# Fitting a nanobody to a secreted Kutzneria protein

How can a binder grip a surface where oily and charged side chains lie close together? The site studied here, on a secreted protein from Kutzneria, consists largely of strands carrying leucine, isoleucine and valine among arginines and acidic residues. A nanobody must cover the nonpolar groups while leaving the polar ones suitable partners.

Target, possibly one domain of the protein: MNAPDTREPAVIVLLPVPDERLPSGPIWTFLDGHSDGVTVVSRPADRQVVLDARALATEGTQAVLRFTPRTTRAVAAALLAAADHIEQQETR

Starting nanobody: QVQLVESGGGSVQAGGSLRLSCAASGVTSRILVMGWFRQAPGKQREFVAAIKVGNGKTYYADSVKGRFTITRDNAKNTMYLQMDSLKPEDTAVYYCNALVYLEGGNTDNYWGQGTQVTVSS

In silico complex, binder last:
Amino acid sequence: MNAPDTREPAVIVLLPVPDERLPSGPIWTFLDGHSDGVTVVSRPADRQVVLDARALATEGTQAVLRFTPRTTRAVAAALLAAADHIEQQETR
Amino acid sequence: QVQLVESGGGSVQAGGSLRLSCAASGVTSRILVMGWFRQAPGKQREFVAAIKVGNGKTYYADSVKGRFTITRDNAKNTMYLQMDSLKPEDTAVYYCNALVYLEGGNTDNYWGQGTQVTVSS
Repeated sequence: MNAPDTREPAVIVLLPVPDERLPSGPIWTFLDGHSDGVTVVSRPADRQVVLDARALATEGTQAVLRFTPRTTRAVAAALLAAADHIEQQETR
Repeated sequence: QVQLVESGGGSVQAGGSLRLSCAASGVTSRILVMGWFRQAPGKQREFVAAIKVGNGKTYYADSVKGRFTITRDNAKNTMYLQMDSLKPEDTAVYYCNALVYLEGGNTDNYWGQGTQVTVSS
């Protein structure tokens, strides 16, 4: 019997087409059906991915995070793993 | 940096229709999402509908699905809300909102002044 495989299963996702392509870089906007949303911005000149979480109508809280490409990849992988964990619980 | 002006509000009998308009001006090339919200007296502002500028995808509150339709005319930078089968509970001030991308990579919201819709039974 082989040692337990410690790697998480891979998830394959199709990359979304940007909503807009500005001179500064492409933009993706996601809404959750209630006015909460996340805007993702690629900014090659600054070597940043910007994550801007804001409700469409909310005058209050906004979180703007600026990641390197490496950190962005780590965060994206964690989001996929979290979604997969929930969905696997639902099929048990 | 973006100005929004609503029009088309008014009074109508239940079962009737109204069409709201929201004209955008200023730095309109950076608008990502446009939407409608409403507020009745003494109540919190609530989401009605939104449209993504880039791909035209639409979103609706459950209370208006099938009765309201949001559209946008890119050439005129104007968003519309067609309201059919109106009910007295649709009575509110309707506000246009735009989510705008700023040069720093963050976003901000811009609001119109609101337009009154009154539905009589």

All structures and outcomes here come from computational prediction of the interface, and none is measured. Residues are numbered sequentially along each chain, without an antibody numbering scheme. Every mutation is made in the binder and compared with the baseline, the best design so far.

## The CDR1 and CDR3 loops

The first trial, R30H, replaces a CDR1 arginine that has no lasting contact with the target. Predicted affinity stands about level with the baseline. The histidine rests against target L22, apparently too small a gain to matter, and the mutation is not kept.

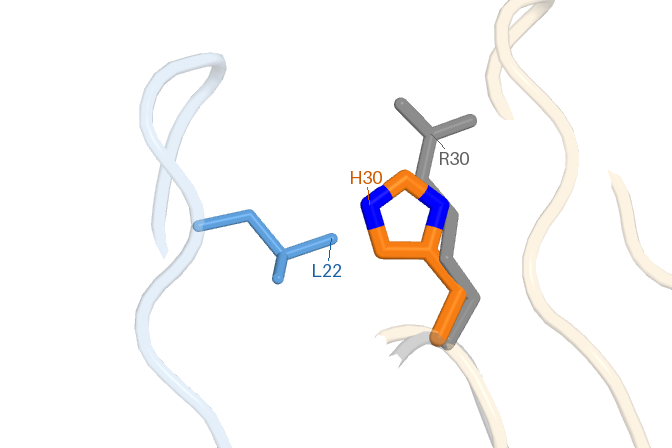
R30H beside target L22, with the old side chain gray, the new one orange and target residues blue. Only one of the repeated predictions is pictured each time, with dashes for its possible hydrogen bonds; the text goes by what most predictions agree on, which may be fewer bonds.

G104T/N106A alters CDR3, where the backbone of G104 hydrogen-bonds to target R66 and N106 lies against target V64. Binding is likely to be comparable, and the baseline stays. Both contacts survive, although binder V33 leaves target L31. Neither interaction seems to require the original side chain.

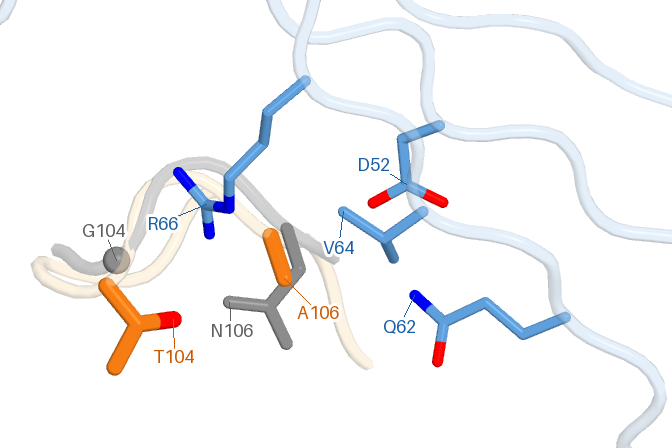
N106A and G104T with target D52, Q62, V64 and R66.

Y101L replaces a CDR3 tyrosine that touches target L22, I27 and V41 and hydrogen-bonds to target R43. Predicted binding is stronger, and this design becomes the baseline. Leucine keeps only the I27 contact, while binder R30 gains a salt bridge to target E20. A smaller nonpolar residue may let the loops settle better, an example of how fit can outweigh the number of contacts.

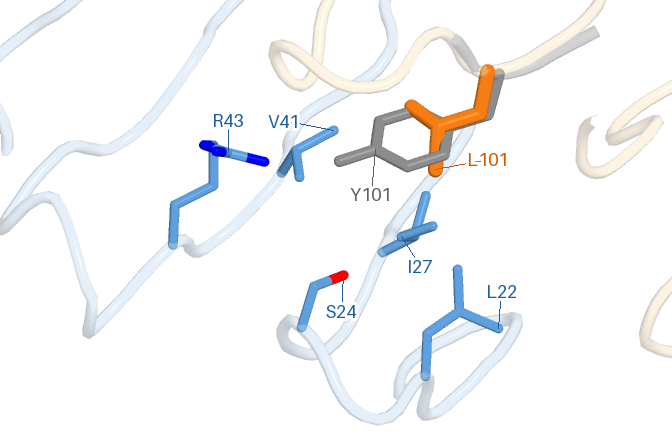
Y101L among target L22, S24, I27, V41 and R43.

## CDR3 near target D52 and R54

T107N tests a closely engaged CDR3 residue. The threonine sits against target T39 and D52, hydrogen-bonds to D52, and uses its backbone to bond with target D52, R54 and Q62. Computed affinity is about level with the baseline, which is retained. Asparagine preserves the backbone bonds, and its amide reaches T39, D52, R54 and Q62. These extra bonds may only repay the cost of stripping water from the amide.

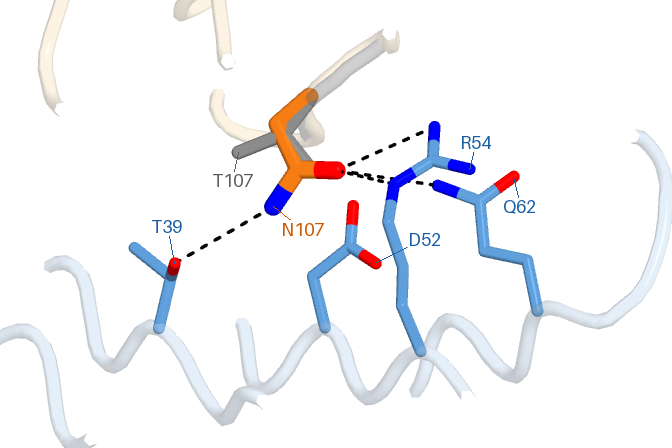
T107N with target T39, D52, R54 and Q62.

L32P/T107H/N109D changes the same threonine, along with L32 in CDR1, which touches target I27, and N109 in CDR3, which touches target R54. Binding is likely to be far poorer, and the set is discarded. The prediction yields no reliable arrangement of the complex. Proline could distort CDR1 or histidine could crowd position 107, but the effects cannot be separated.

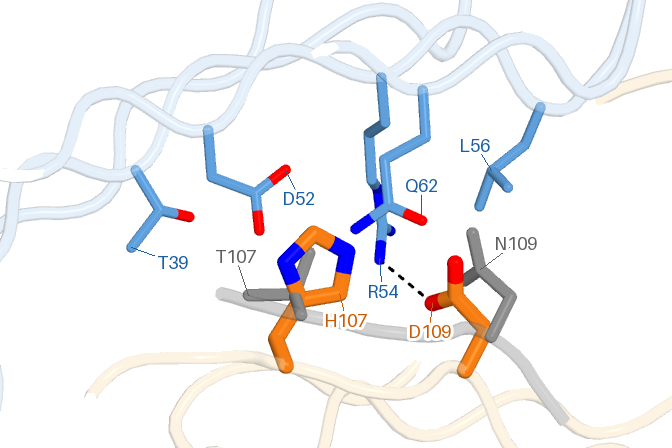
T107H and N109D with target T39, D52, R54, L56 and Q62.

In R30H/N109Q, the outgoing arginine forms a salt bridge with target E20, and the asparagine leans on target R54. Modelled binding is stronger, so both mutations enter the baseline. H30 hydrogen-bonds to E20 and also touches target L22. Q109 lies along target R54 and L56, bonding to R54 and the L56 backbone, and binder L99 gains contact with L56. Glutamine's extra reach is a plausible cause, but R30H was neutral only on an earlier baseline and may contribute here.

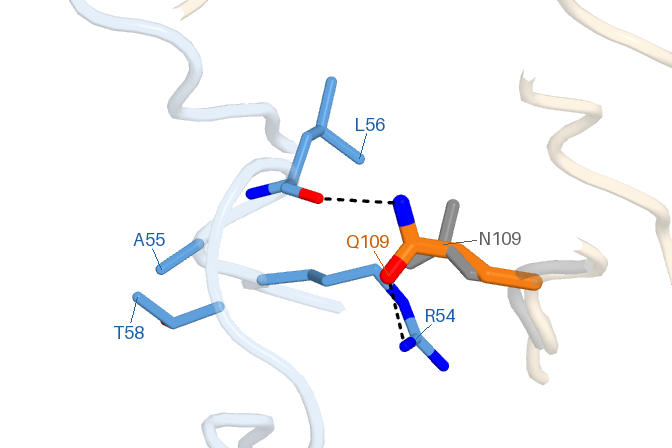
N109Q beside target R54, A55, L56 and T58.

## Contacts with target R66, E20 and L31

G104D adds an acid where the glycine backbone bonds to target R66. Predicted affinity falls below the baseline, and glycine stays. The backbone bond persists, aspartate forms a salt bridge with R66, and binder N106 also bonds to that arginine. The contacts do not explain the loss, though the cost of desolvating a charge can exceed the reward of pairing it.

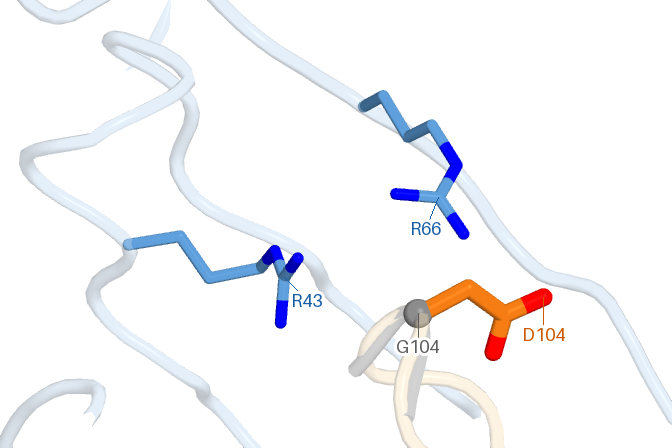
G104D with target R43 and R66.

G54R/Y59F moves to CDR2, where binder G54 only grazes target D19 and E20 and binder Y59 covers target L31. Binding is likely to be poorer, so neither is kept. Phenylalanine still covers L31. The arginine lies against E20 while binder H30 loses its hold on that residue, suggesting that the two compete.

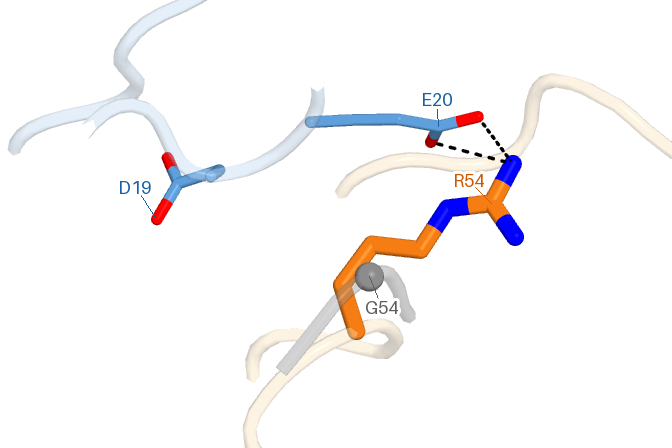
G54R beside target D19 and E20.

I31D/Y59S replaces binder I31, a CDR1 residue just brushing target E20, and the tyrosine over target L31. Predicted binding is about the same, leaving the baseline unchanged. The aspartate remains marginal, serine scarcely reaches L31, and binder L99 loses target L56. The aromatic ring at position 59 appears dispensable.

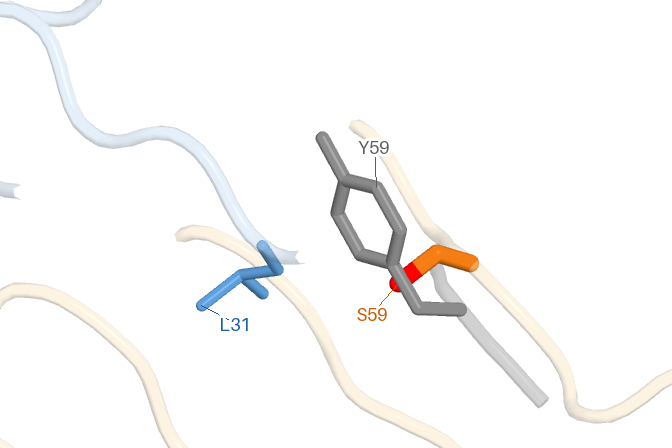
Y59S beside target L31.

## The middle of CDR3

T107Y changes only the threonine that nestles against target T39 and D52 and bonds to target D52, R54 and Q62. Predicted affinity stands far below the baseline, and threonine is retained. No dependable binding geometry emerges. Since asparagine is tolerated here, the likely problem is a ring too large to let the backbone reach its partners.

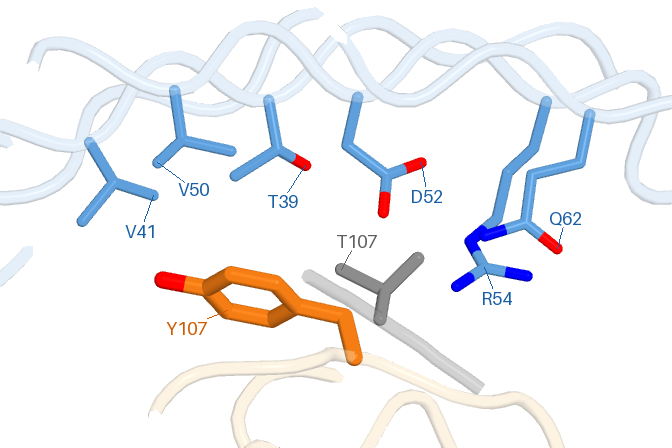
T107Y with target T39, V41, V50, D52, R54 and Q62.

Y59V/G105S/N106S replaces the tyrosine on target L31, a glycine in faint contact with target V41, R43 and V50, and the asparagine on target V64. Binding is likely to be better, and all three mutations join the baseline. V59 and S106 maintain the old contacts, while S105 fits against V41, R43 and V50 and hydrogen-bonds to R43. Binder L101 loses its packing on target I27, and binder E103 its backbone bond to R43. Serine may fill a small gap left by glycine, although no trial isolates its share.

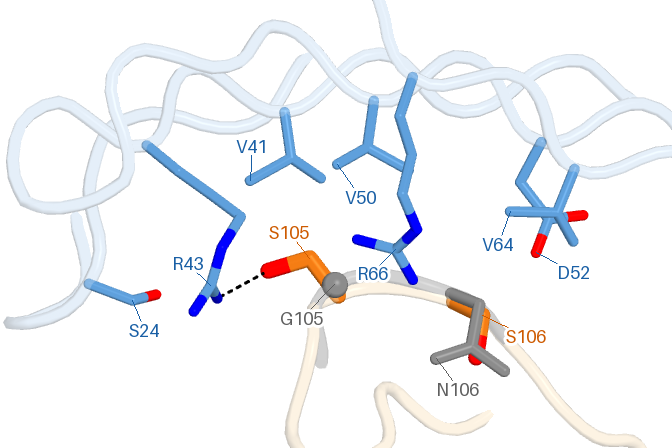
G105S and N106S with target S24, V41, R43, V50, D52, V64 and R66.

## CDR2 and the flanks of CDR3

G54R/D108N alters the glycine near target D19 and E20 and a CDR3 aspartate that now hardly meets target R54. Computed binding is weaker, and the pair is dropped. N108 remains peripheral. The new arginine forms a salt bridge with E20, but binder H30 no longer packs there, again suggesting competition.

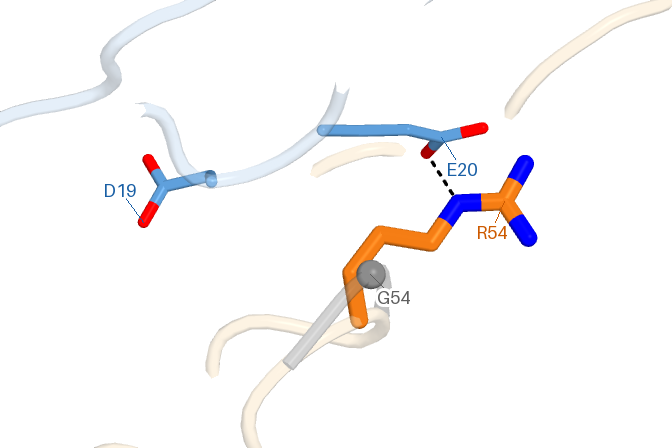
G54R with target D19 and E20.

L32F/L99I/Q109F replaces the leucine on target I27, the CDR3 leucine now on target R54, and the glutamine bonded to target R54 and the L56 backbone. Predicted affinity lies below the baseline, which is kept. F32 spreads over target I27, T29 and T39, I99 touches L56, and F109 rests on R54. Despite some gains elsewhere, the added packing may not make up for glutamine's lost hydrogen bonds.

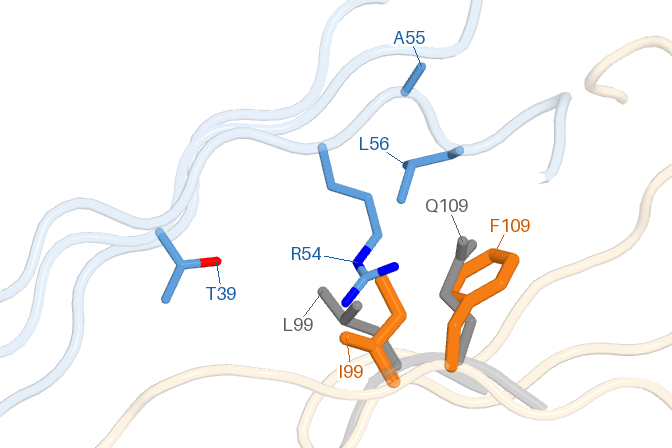
Q109F and L99I with target T39, R54, A55 and L56.

K52R/G54Y/S105D changes that same CDR2 glycine, the serine bonded to target R43, and binder K52, which pairs with target D19 and bonds to the backbone of target T29. Binding is likely to be much poorer, and none is adopted. The arginine keeps the T29 bond but loses the D19 salt bridge, while the tyrosine lies against target D19 and E20. D105 pairs with R43 and bonds to target S24 but gives up target V50. Disruption around D19 is one plausible cause among these changes.

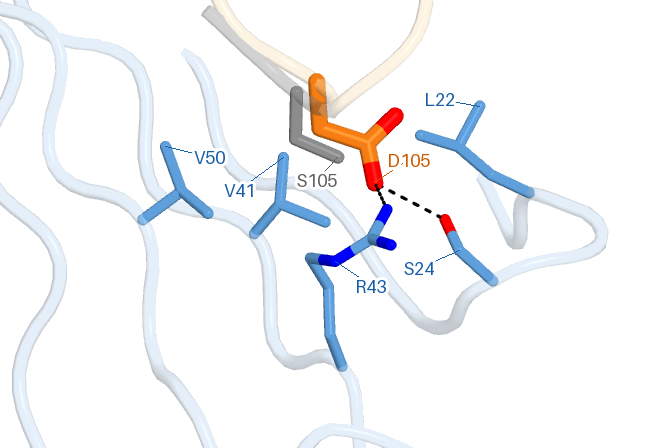
S105D with target L22, S24, V41, R43 and V50.

## Around target E20 and R43

H30G/G104T replaces the histidine on target E20 and L22 and the glycine bonded to target R66. Modelled binding is weaker, so the baseline stands. T104 keeps the backbone bond, but G30 makes no persistent contact. Because G104T was tolerated in an earlier pair, losing the histidine is the likelier explanation.

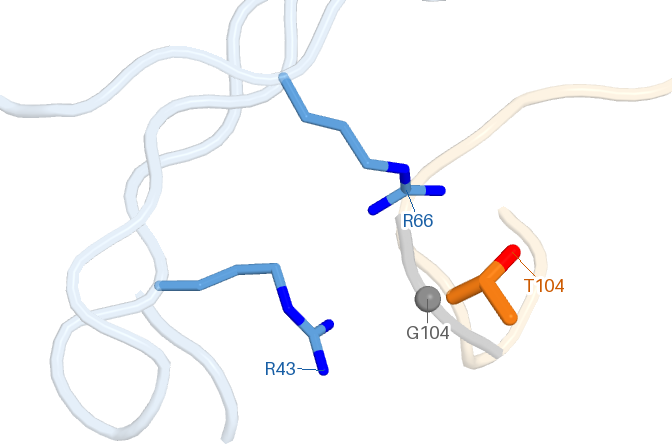
G104T with target R43 and R66.

A50V/T107E changes a CDR2 alanine at the fringe of target L31 and the threonine bonded to target D52, R54 and Q62. Predicted affinity stands below the baseline, and both are set aside. The valine remains marginal. Glutamate forms a salt bridge with R54 but sits close to the like charge of D52, and the backbone bond to R54 disappears. Binder Q109 also loses its hydrogen bonds. Repulsion and a disturbed network probably outweigh the new ion pair.

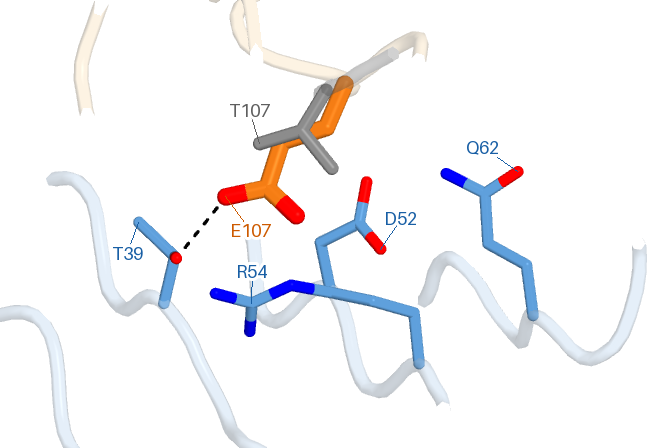
T107E with target T39, D52, R54 and Q62.

G54F/S105P replaces the glycine near target D19 and E20 and the serine against target V41, R43 and V50. Binding is likely to be far poorer, and the baseline is unchanged. Proline keeps that packing and gains a backbone bond to target R66, but lacks serine's bond to R43. Phenylalanine covers D19 and E20, while binder H30 loses E20 and binder L32 loses target I27. Crowding of CDR1 and the missing hydroxyl may both contribute.

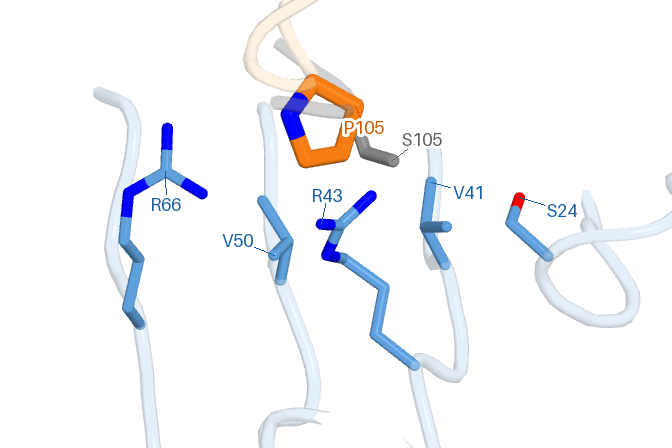
S105P with target S24, V41, R43, V50 and R66.

L32A/S105H alters the leucine on target I27 and the same serine. Predicted binding is weaker, so neither is carried forward. Alanine only skims target E20 and I27. Histidine bonds to target S24 and R43 and touches target V41, but no longer V50. Poorer nonpolar packing at either position could account for the decline.

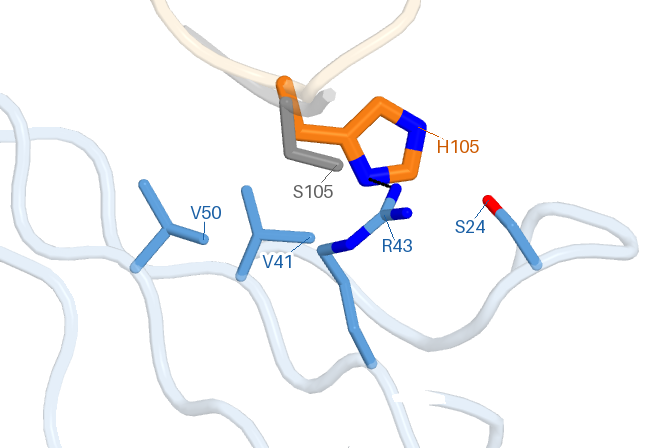
S105H with target S24, V41, R43 and V50.

L99K/L101E puts charges in place of the leucine on target R54 and the leucine now loosely facing target L22, I27 and V41. Computed affinity falls far below the baseline, and both leucines stay. K99 bonds to target T39, E101 lies against L22 and I27, and binder Q109 loses its bond to R54. Neither charge finds a salt bridge, so partly burying them is probably costly.

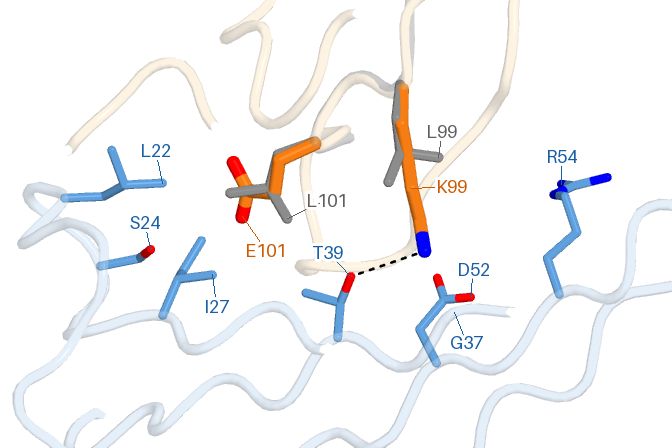
L99K and L101E with target L22, S24, I27, G37, T39, D52 and R54.

## What the site favors

The best design carries R30H/Y59V/Y101L/G105S/N106S/N109Q. It is predicted to bind far better than the starting nanobody, with a confidently modelled interface.

Final sequence: QVQLVESGGGSVQAGGSLRLSCAASGVTSHILVMGWFRQAPGKQREFVAAIKVGNGKTVYADSVKGRFTITRDNAKNTMYLQMDSLKPEDTAVYYCNALVLLEGSSTDQYWGQGTQVTVSS

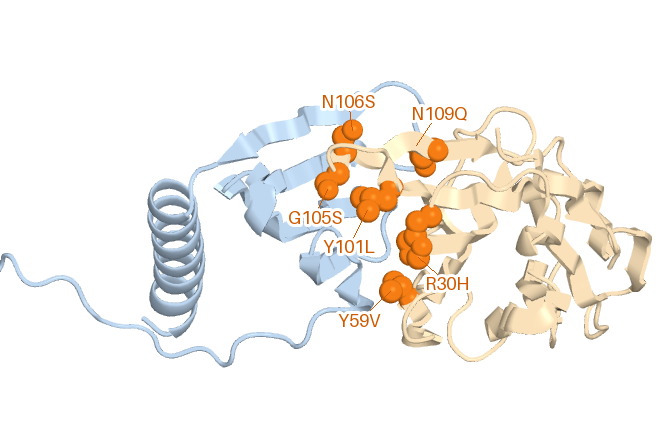
The whole final complex, with the target pale blue, the binder pale orange and side chains that differ from the start as orange spheres.

The predictions favor a CDR3 with compact residues against the target's strands. Position 107 suits threonine or asparagine, whose backbone bonds to target D52, R54 and Q62. Serine at 105 fits target V41, R43 and V50, while glycine at 104 and a small residue at 106 suffice for target R66 and V64. Glutamine at 109 reaches target R54 and the L56 backbone, and leucine is favored at 99 and 101.

In the other loops, the models favor binder H30 against target E20 and L22, L32 on target I27, and K52 and N55 engaging target D19. Binder V33 and V59 cover target L31, though position 59 seems permissive. Framework residues complete the interface, with F37 on target L56 and A57, F47 on target G33 and S35, and W111 on target E59.

The predictions disfavor a ring at 107 and an acid at 104 or 107. Designs with a bulky residue at binder position 54, a replacement for S105, or charges at 99 and 101 also fare worse, although those mutations are tested only in combination. On this surface, a new salt bridge appears less valuable than a close fit that preserves the neighboring hydrogen bonds.